Mutating a minibinder against a DUF3124 domain-containing protein

The target is a DUF3124 domain-containing protein from Gammaproteobacteria.

Target sequence: MVERVIIQKASGAGPALSLCLALGSLAPGGPALAEPRAVHSQLLYVPVYSEIAYGDRRHTLNLSATVTVRNTDRKTPLKITRVDYFDTAGSLIRSYQSAPRQLAPMASDYYVISGADRSGGTAASFLIAWESTEAVSPPRVEAVMIGAAATHGISFTSTAQVLEERP

Starting binder sequence: QSEEEEEEEERQARLLRRFGSAVVQAVRNGNMSAEEAIEVISEVYGAFKEAGMPESLLDVLNEYHQRLTEMEAQQ

Predicted starting complex, target first:
């Protein structure tokens, strides 16, 4: 789920607050006893904001971003096979993996885009692929964006969207 | 300071800690150098200081800067 942030100037209400959950709100079906699902692979899209526009004067604010990949399975490793960063136009900027990287149970991996790195623009993204030979709890993948403008600090998160999944 | 402002400052501090921790862990995992990480934290600190953010938030960033400086010295 993507958390929405409203950026306000010093004279307005406080910075936008939000977070990762709304669910989805119109839940399909009635309550069910959920078993934690397990899957063999996913291709994930992670929204990343490397900069945002603000104010009537079309100022831009640079953001630093960190992407986290957390293996939530308590027993089984997974293998991260693709970590690619794309700009707003969809052009590949950088590939962070030259070879697949194993992520042990409960372990995490982290990728950082510096605020000085403006190549991504406003609506950049990561594509992250992972797989496992065993079905595993899907990893939790999200980004944290941090910056400051005027008299406010700006901080918010985005959550990965599943593009492809092999159960 | 109003209750609403304190809640917002606490939420900002929590996200800054998640951010700072992620930067530290990226260095530990070999995904970036300590020098690069120090630059990232320093840029955010400078932006927050120029914006006049509360010292509680600057202190969070200083904590991670200090951790990263120690990690750099041990490399």
């Amino acid at each position: 789920m993507v958390e929405r942030v409203i950026i306000q100037k010093a004279s307005g209400a406080g910075p936008a607050l939000s977070l990762c959950l709304a669910l989805g709100s119109l839940a399909p079906g009635g309550p069910a006893l959920a078993e934690p699902r397990a899957v063999h692979s996913q291709l994930l899209y992670v929204p990343v904001y490397s900069e945002i526009a603000y104010g009537d004067r079309r100022h831009t604010l640079n953001l630093s971003a960190t992407v986290t990949v957390r293996n939530t399975d308590r027993k089984t490793p997974l293998k991260i096979t693709r970590v690619d960063y794309f700009d707003t136009a969809g052009s590949l900027i950088r590939s962070y993996q030259s070879a697949p990287r194993q992520l042990a149970p409960m372990a995490s991996d982290y990728y950082v885009i510096s605020g000085a790195d403006r190549s991504g623009g406003t609506a950049a993204s990561f594509l992250i692929a992972w797989e496992s030979t065993e079905a595993v709890s899907p990893p939790r993948v999200e980004a944290v964006m941090i910056g400051a403008a005027a008299t406010h600090g700006i901080s918010f998160t985005s959550t990965a969207q599943v593009l492809e999944e092999r159960p | 300071q109003s209750e609403e402002e304190e809640e917002e400052e606490e939420r900002q501090a929590r996200l800054l800690r998640r951010f700072g921790s992620a930067v530290v862990q990226a260095v530990r995992n070999g995904n970036m150098s300590a020098e690069e990480a120090i630059e990232v934290i320093s840029e955010v600190y400078g932006a927050f200081k120029e914006a006049g953010m509360p010292e509680s938030l600057l202190d969070v960033l200083n904590e991670y800067h200090q951790r990263l400086t120690e990690m750099e010295a041990q490399q």

All structures and binding effects described here are computed predictions, not laboratory measurements.

1. In the starting binder, the first incumbent, V23 on helix 1 rests against target V112. Does V23R raise binding? Prediction: It doesn't; it lowers it sharply. The candidate has no reliable pose and is dropped. A long, charged side chain probably fits poorly against this nonpolar spot.

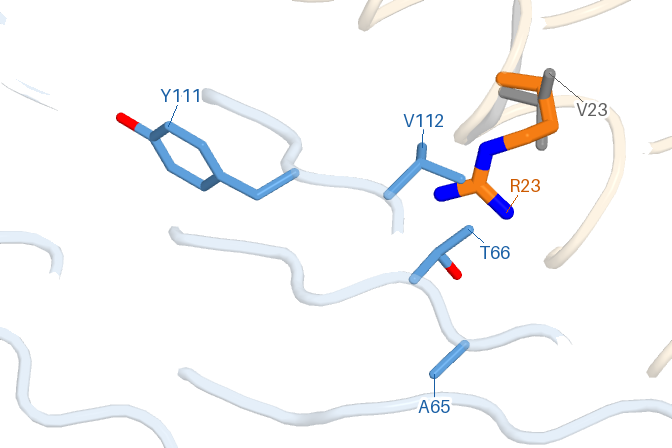
V23R overlaid on the earlier pose near target T66 and V112, with the old side chain gray, the new one orange and target residues blue. These views use one predicted model apiece and draw its polar contacts as dashes; the text counts only contacts that most of the models share.

2. Binder F48, on helix 2, covers target I146, G147, A148 and G153. Would F48E make the binder worse or better at binding? Prediction: Much worse. No dependable complex emerges, and F48 stays. These target residues offer no positive charge to compensate for burying a carboxylate.

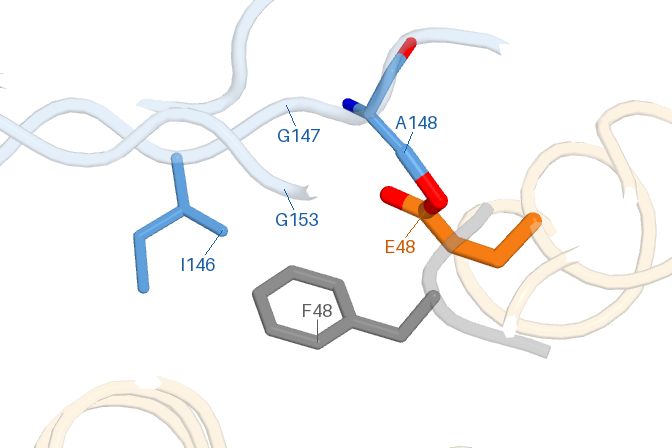
F48E beside target I146, G147, A148 and G153.

3. Binder loop residue N31 hydrogen-bonds to target R101, D109 and the Y110 backbone, and leans on Y111. Could N31Q give a tighter hold? Prediction: No, a looser hold. The pose becomes uncertain, so the incumbent stands. One extra methylene may push the amide out of register with its partners.

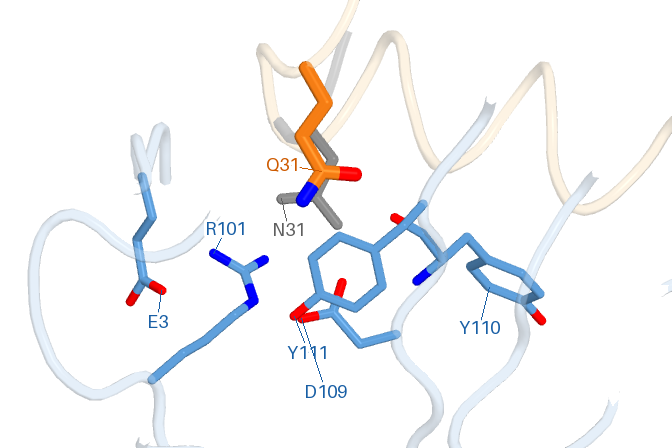
N31Q among target R101, D109, Y110 and Y111.

4. Binder A26, on helix 1, sits against target Y110. Does A26L reduce affinity? Prediction: Yes, greatly. The candidate finds no convincing placement and is discarded. The helix probably lies too close to the target here to make room for leucine.

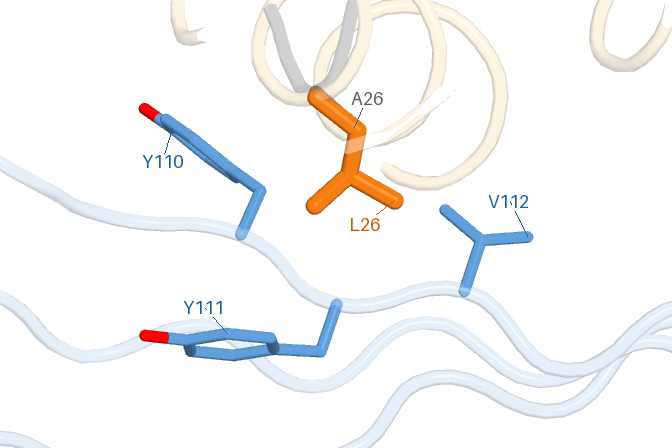
A26L overlaid on the earlier pose near target Y110, Y111 and V112.

5. On binder helix 1, L15 touches target S155, while A22 touches T66 and Y110. Do L15A and A22V together raise binding? Prediction: They don't; they lower it sharply. The binding mode is unresolved, and neither is kept. Lost packing at 15 or crowding at 22 could be responsible; the pair cannot tell us which.

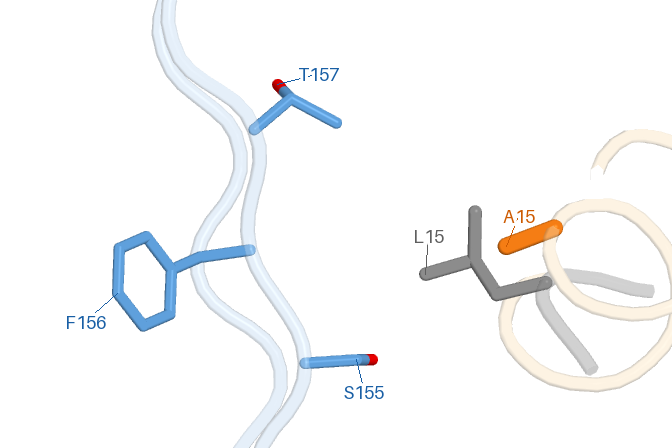
L15A beside target S155, F156 and T157.

6. Binder F19, on helix 1, spans target S64, T66 and I146. Would F19V make binding worse or better? Prediction: Far worse. There is no trustworthy pose, and F19 remains. Valine is probably too short to bridge these strands as the ring does.

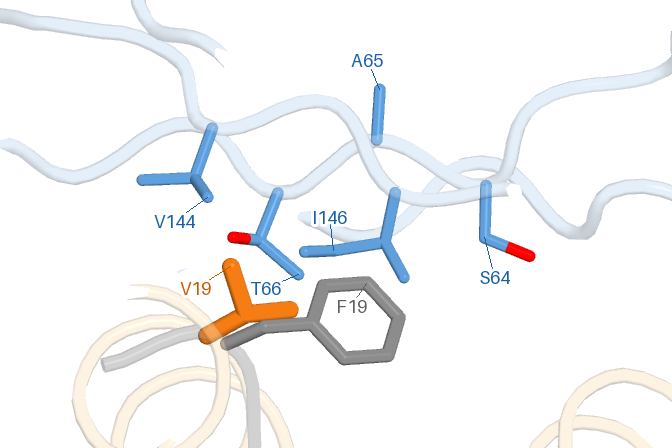
F19V overlaid on the earlier pose near target S64, T66 and I146.

7. Binder V23 still contacts target V112. Could V23I tighten the hold? Prediction: Yes, a tighter hold. I23 keeps that contact, and binder L15, R18 and F19 gain contacts with target F156, V144 and A65, respectively, although binder Q12 loses its hydrogen bond to the target G153 backbone. Unlike arginine, isoleucine adds a little bulk without charge, which may seat the helix better. This candidate becomes the incumbent.

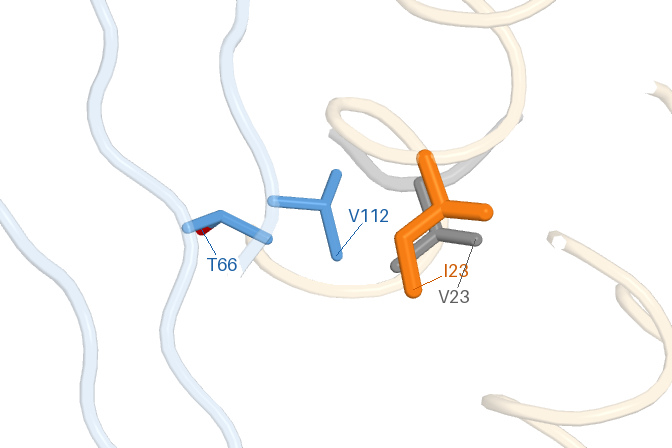
V23I beside target T66 and V112.

8. Binder E4, on helix 1, has no lasting target contact, and A47, on helix 2, just grazes target A148. Does combining E4Q and A47L reduce affinity? Prediction: Yes, greatly. The complex cannot be placed with confidence, and both are dropped. Crowding by leucine is the likelier cause, but neither mutation is tested alone.

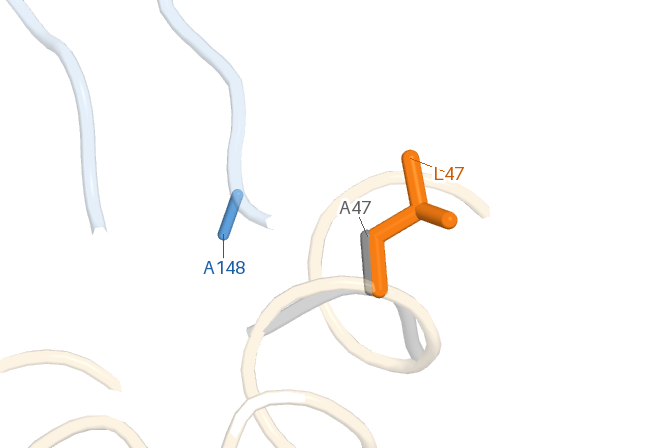
A47L overlaid on the earlier pose near target A148.

9. Binder L15 now lies against target V144, S155 and F156. Does L15E raise binding? Prediction: It doesn't; it lowers it sharply. No reliable pose results, so leucine stays. A charge is probably costly on this largely nonpolar patch, and the earlier loss involving L15A is also consistent with a need for hydrophobic bulk.

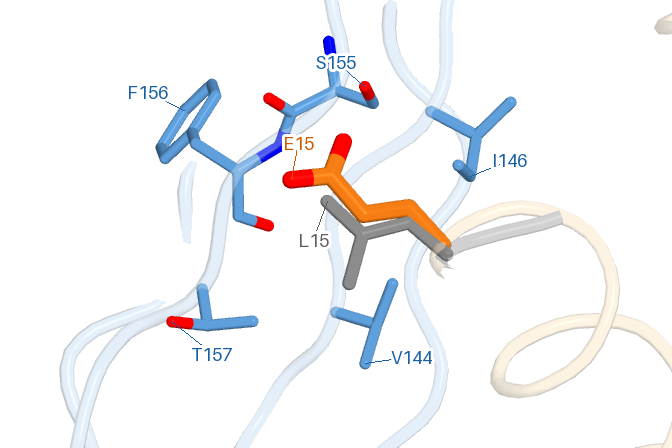
L15E overlaid on the earlier pose near target V144, S155 and F156.

10. In the incumbent, binder F48 rests on target I146, G147 and A148. Would F48I make binding worse or better? Prediction: Much worse. The candidate lacks a credible pose and is set aside. Since both glutamate and isoleucine fare badly, the site seems to need more than hydrophobicity, perhaps a broad ring lying over the exposed backbone.

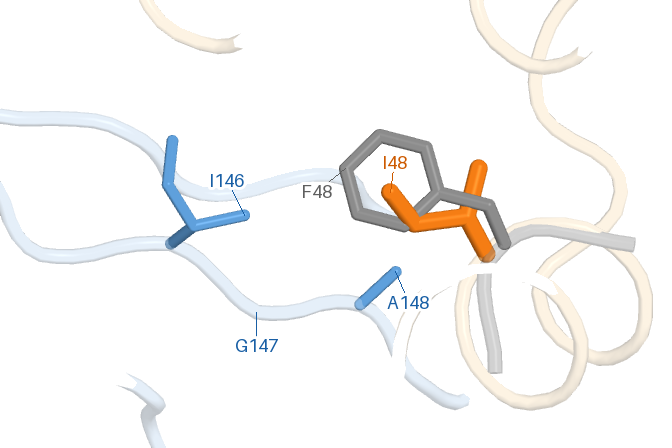
F48I beside target I146, G147 and A148.

11. Binder N31 retains its hydrogen bonds to target R101, D109 and the Y110 backbone, plus its contact with Y111. Could N31R give a tighter hold? Prediction: Yes, a tighter hold. R31 forms a salt bridge with target D109, hydrogen-bonds to Q97 and Y111, and lies along Y111 and R101. Its reach and charge pairing, which glutamine cannot match, apparently outweigh the nearby positive charge of R101. N31R joins the incumbent.

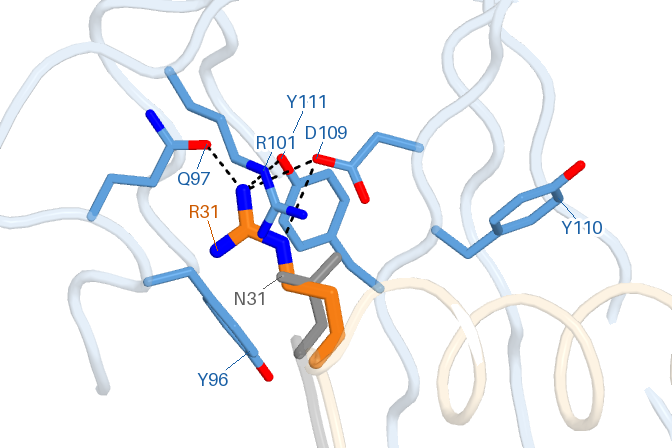
N31R among target Q97, R101, D109 and Y111.

12. Binder L57, on helix 3, makes no persistent contact with the target. Does L57N reduce affinity? Prediction: No, it raises it. N57 makes no steady contact either, and binder I23, V40 and E43 lose their packing against target T66, V112 and A116, respectively. The contacts do not explain the gain. L57N is carried forward.

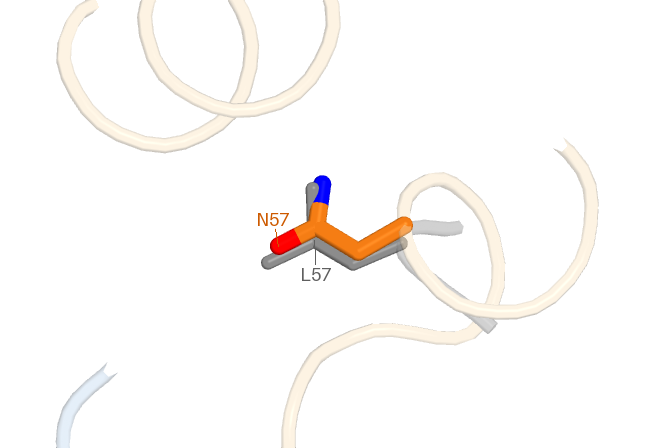
L57N, with no target residue close enough to draw.

13. On binder helix 1, A22 touches target T66 and Y110, and Q25 also touches Y110. Do A22N and Q25M together raise binding? Prediction: They do. N22 keeps alanine's contacts and adds hydrogen bonds to target T66 and T68, while M25 rests on Y110. Binder I23 regains target T66, but binder L15 and R18 lose V144. An amide suits threonine hydroxyls and methionine suits an aromatic ring, so either mutation could contribute. Both enter the incumbent.

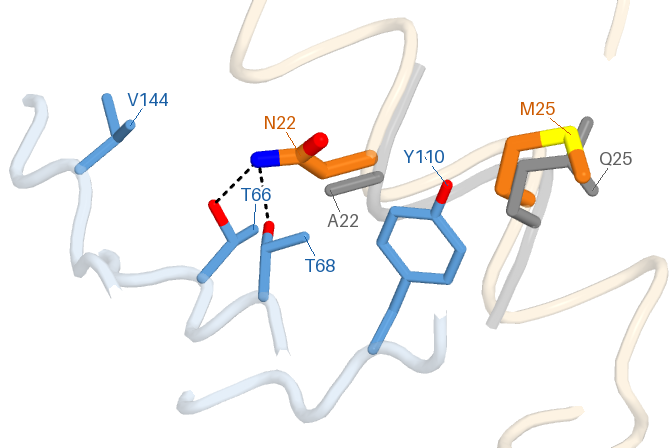
A22N and Q25M near target T66, T68 and Y110.

14. On binder helix 1, E8 has no steady target contact, while N29 hydrogen-bonds to target D109 and the S108 backbone. Would E8Q with N29H make binding worse or better? Prediction: Worse. Binder Q8 brushes target residues 6 to 8. H29 keeps the S108 bond, contacts Y110 and bonds through its backbone to R101, but loses D109; binder L15 also loses target F156. Those losses may matter, though the mutations' effects cannot be separated. Neither is kept.

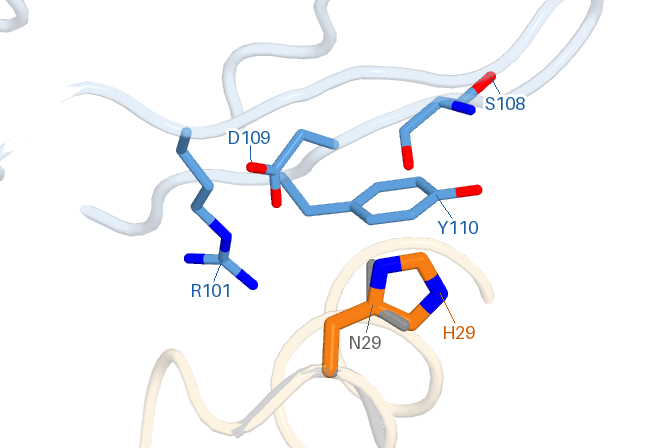
N29H near target R101, S108, D109 and Y110, with the old binder overlaid on the new pose.

15. Binder R11, on helix 1, hydrogen-bonds to the side chain and backbone of target S155. Could R11M tighten the hold? Prediction: No, the hold stays similar. M11 instead meets target R4 and I6, and binder Q12 loses contact with target G153. New packing may offset the lost hydrogen bonds. The incumbent keeps R11.

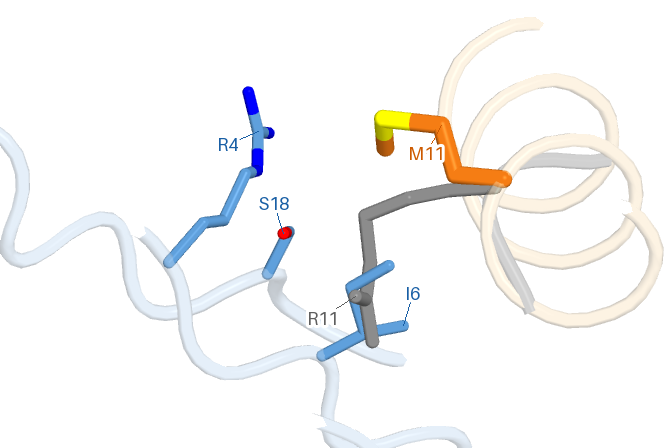
R11M near target R4 and I6, with the old binder overlaid on the new pose.

The best design overall is candidate 13, carrying A22N, V23I, Q25M, N31R and L57N. It is predicted to bind far better than the start, with a confidently modelled interface.

Final binder sequence: QSEEEEEEEERQARLLRRFGSNIVMAVRNGRMSAEEAIEVISEVYGAFKEAGMPESNLDVLNEYHQRLTEMEAQQ

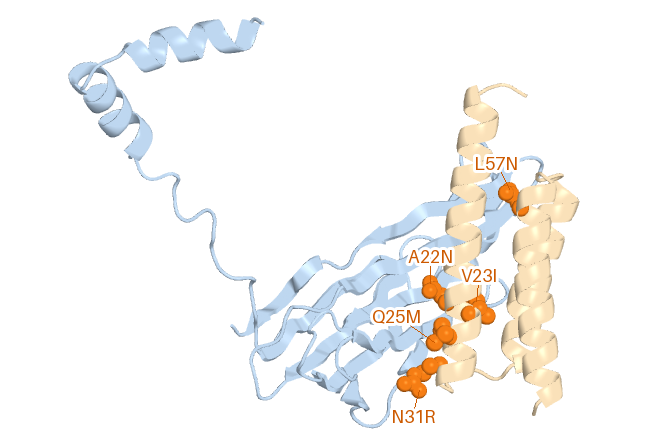
The final complex, with the target pale blue, the binder pale orange and side chains that differ from the start as orange spheres.

What does this target want from a binder? The predictions favor nonpolar cover for its strands: binder L15 on target S155 and F156, F19 across S64 to T66 and I146, I23 on T66 and V112, and F48 over I146 to A148. Keep both aromatic rings, and avoid charge at binder positions 15, 23 and 48. Binder position 26 is best left small, and probably 47 too.

Alongside this core, the predictions favor well-placed polar groups, notably arginine rather than glutamine at binder 31 to pair with target D109. With less certainty, because the evidence comes from paired mutations, they favor binder N29 bonding to target S108 and D109, and N22 by target T66 and T68 together with M25 on Y110. Binder position 11 tolerates arginine or methionine, and asparagine is preferred to leucine at 57 for reasons the interface does not reveal.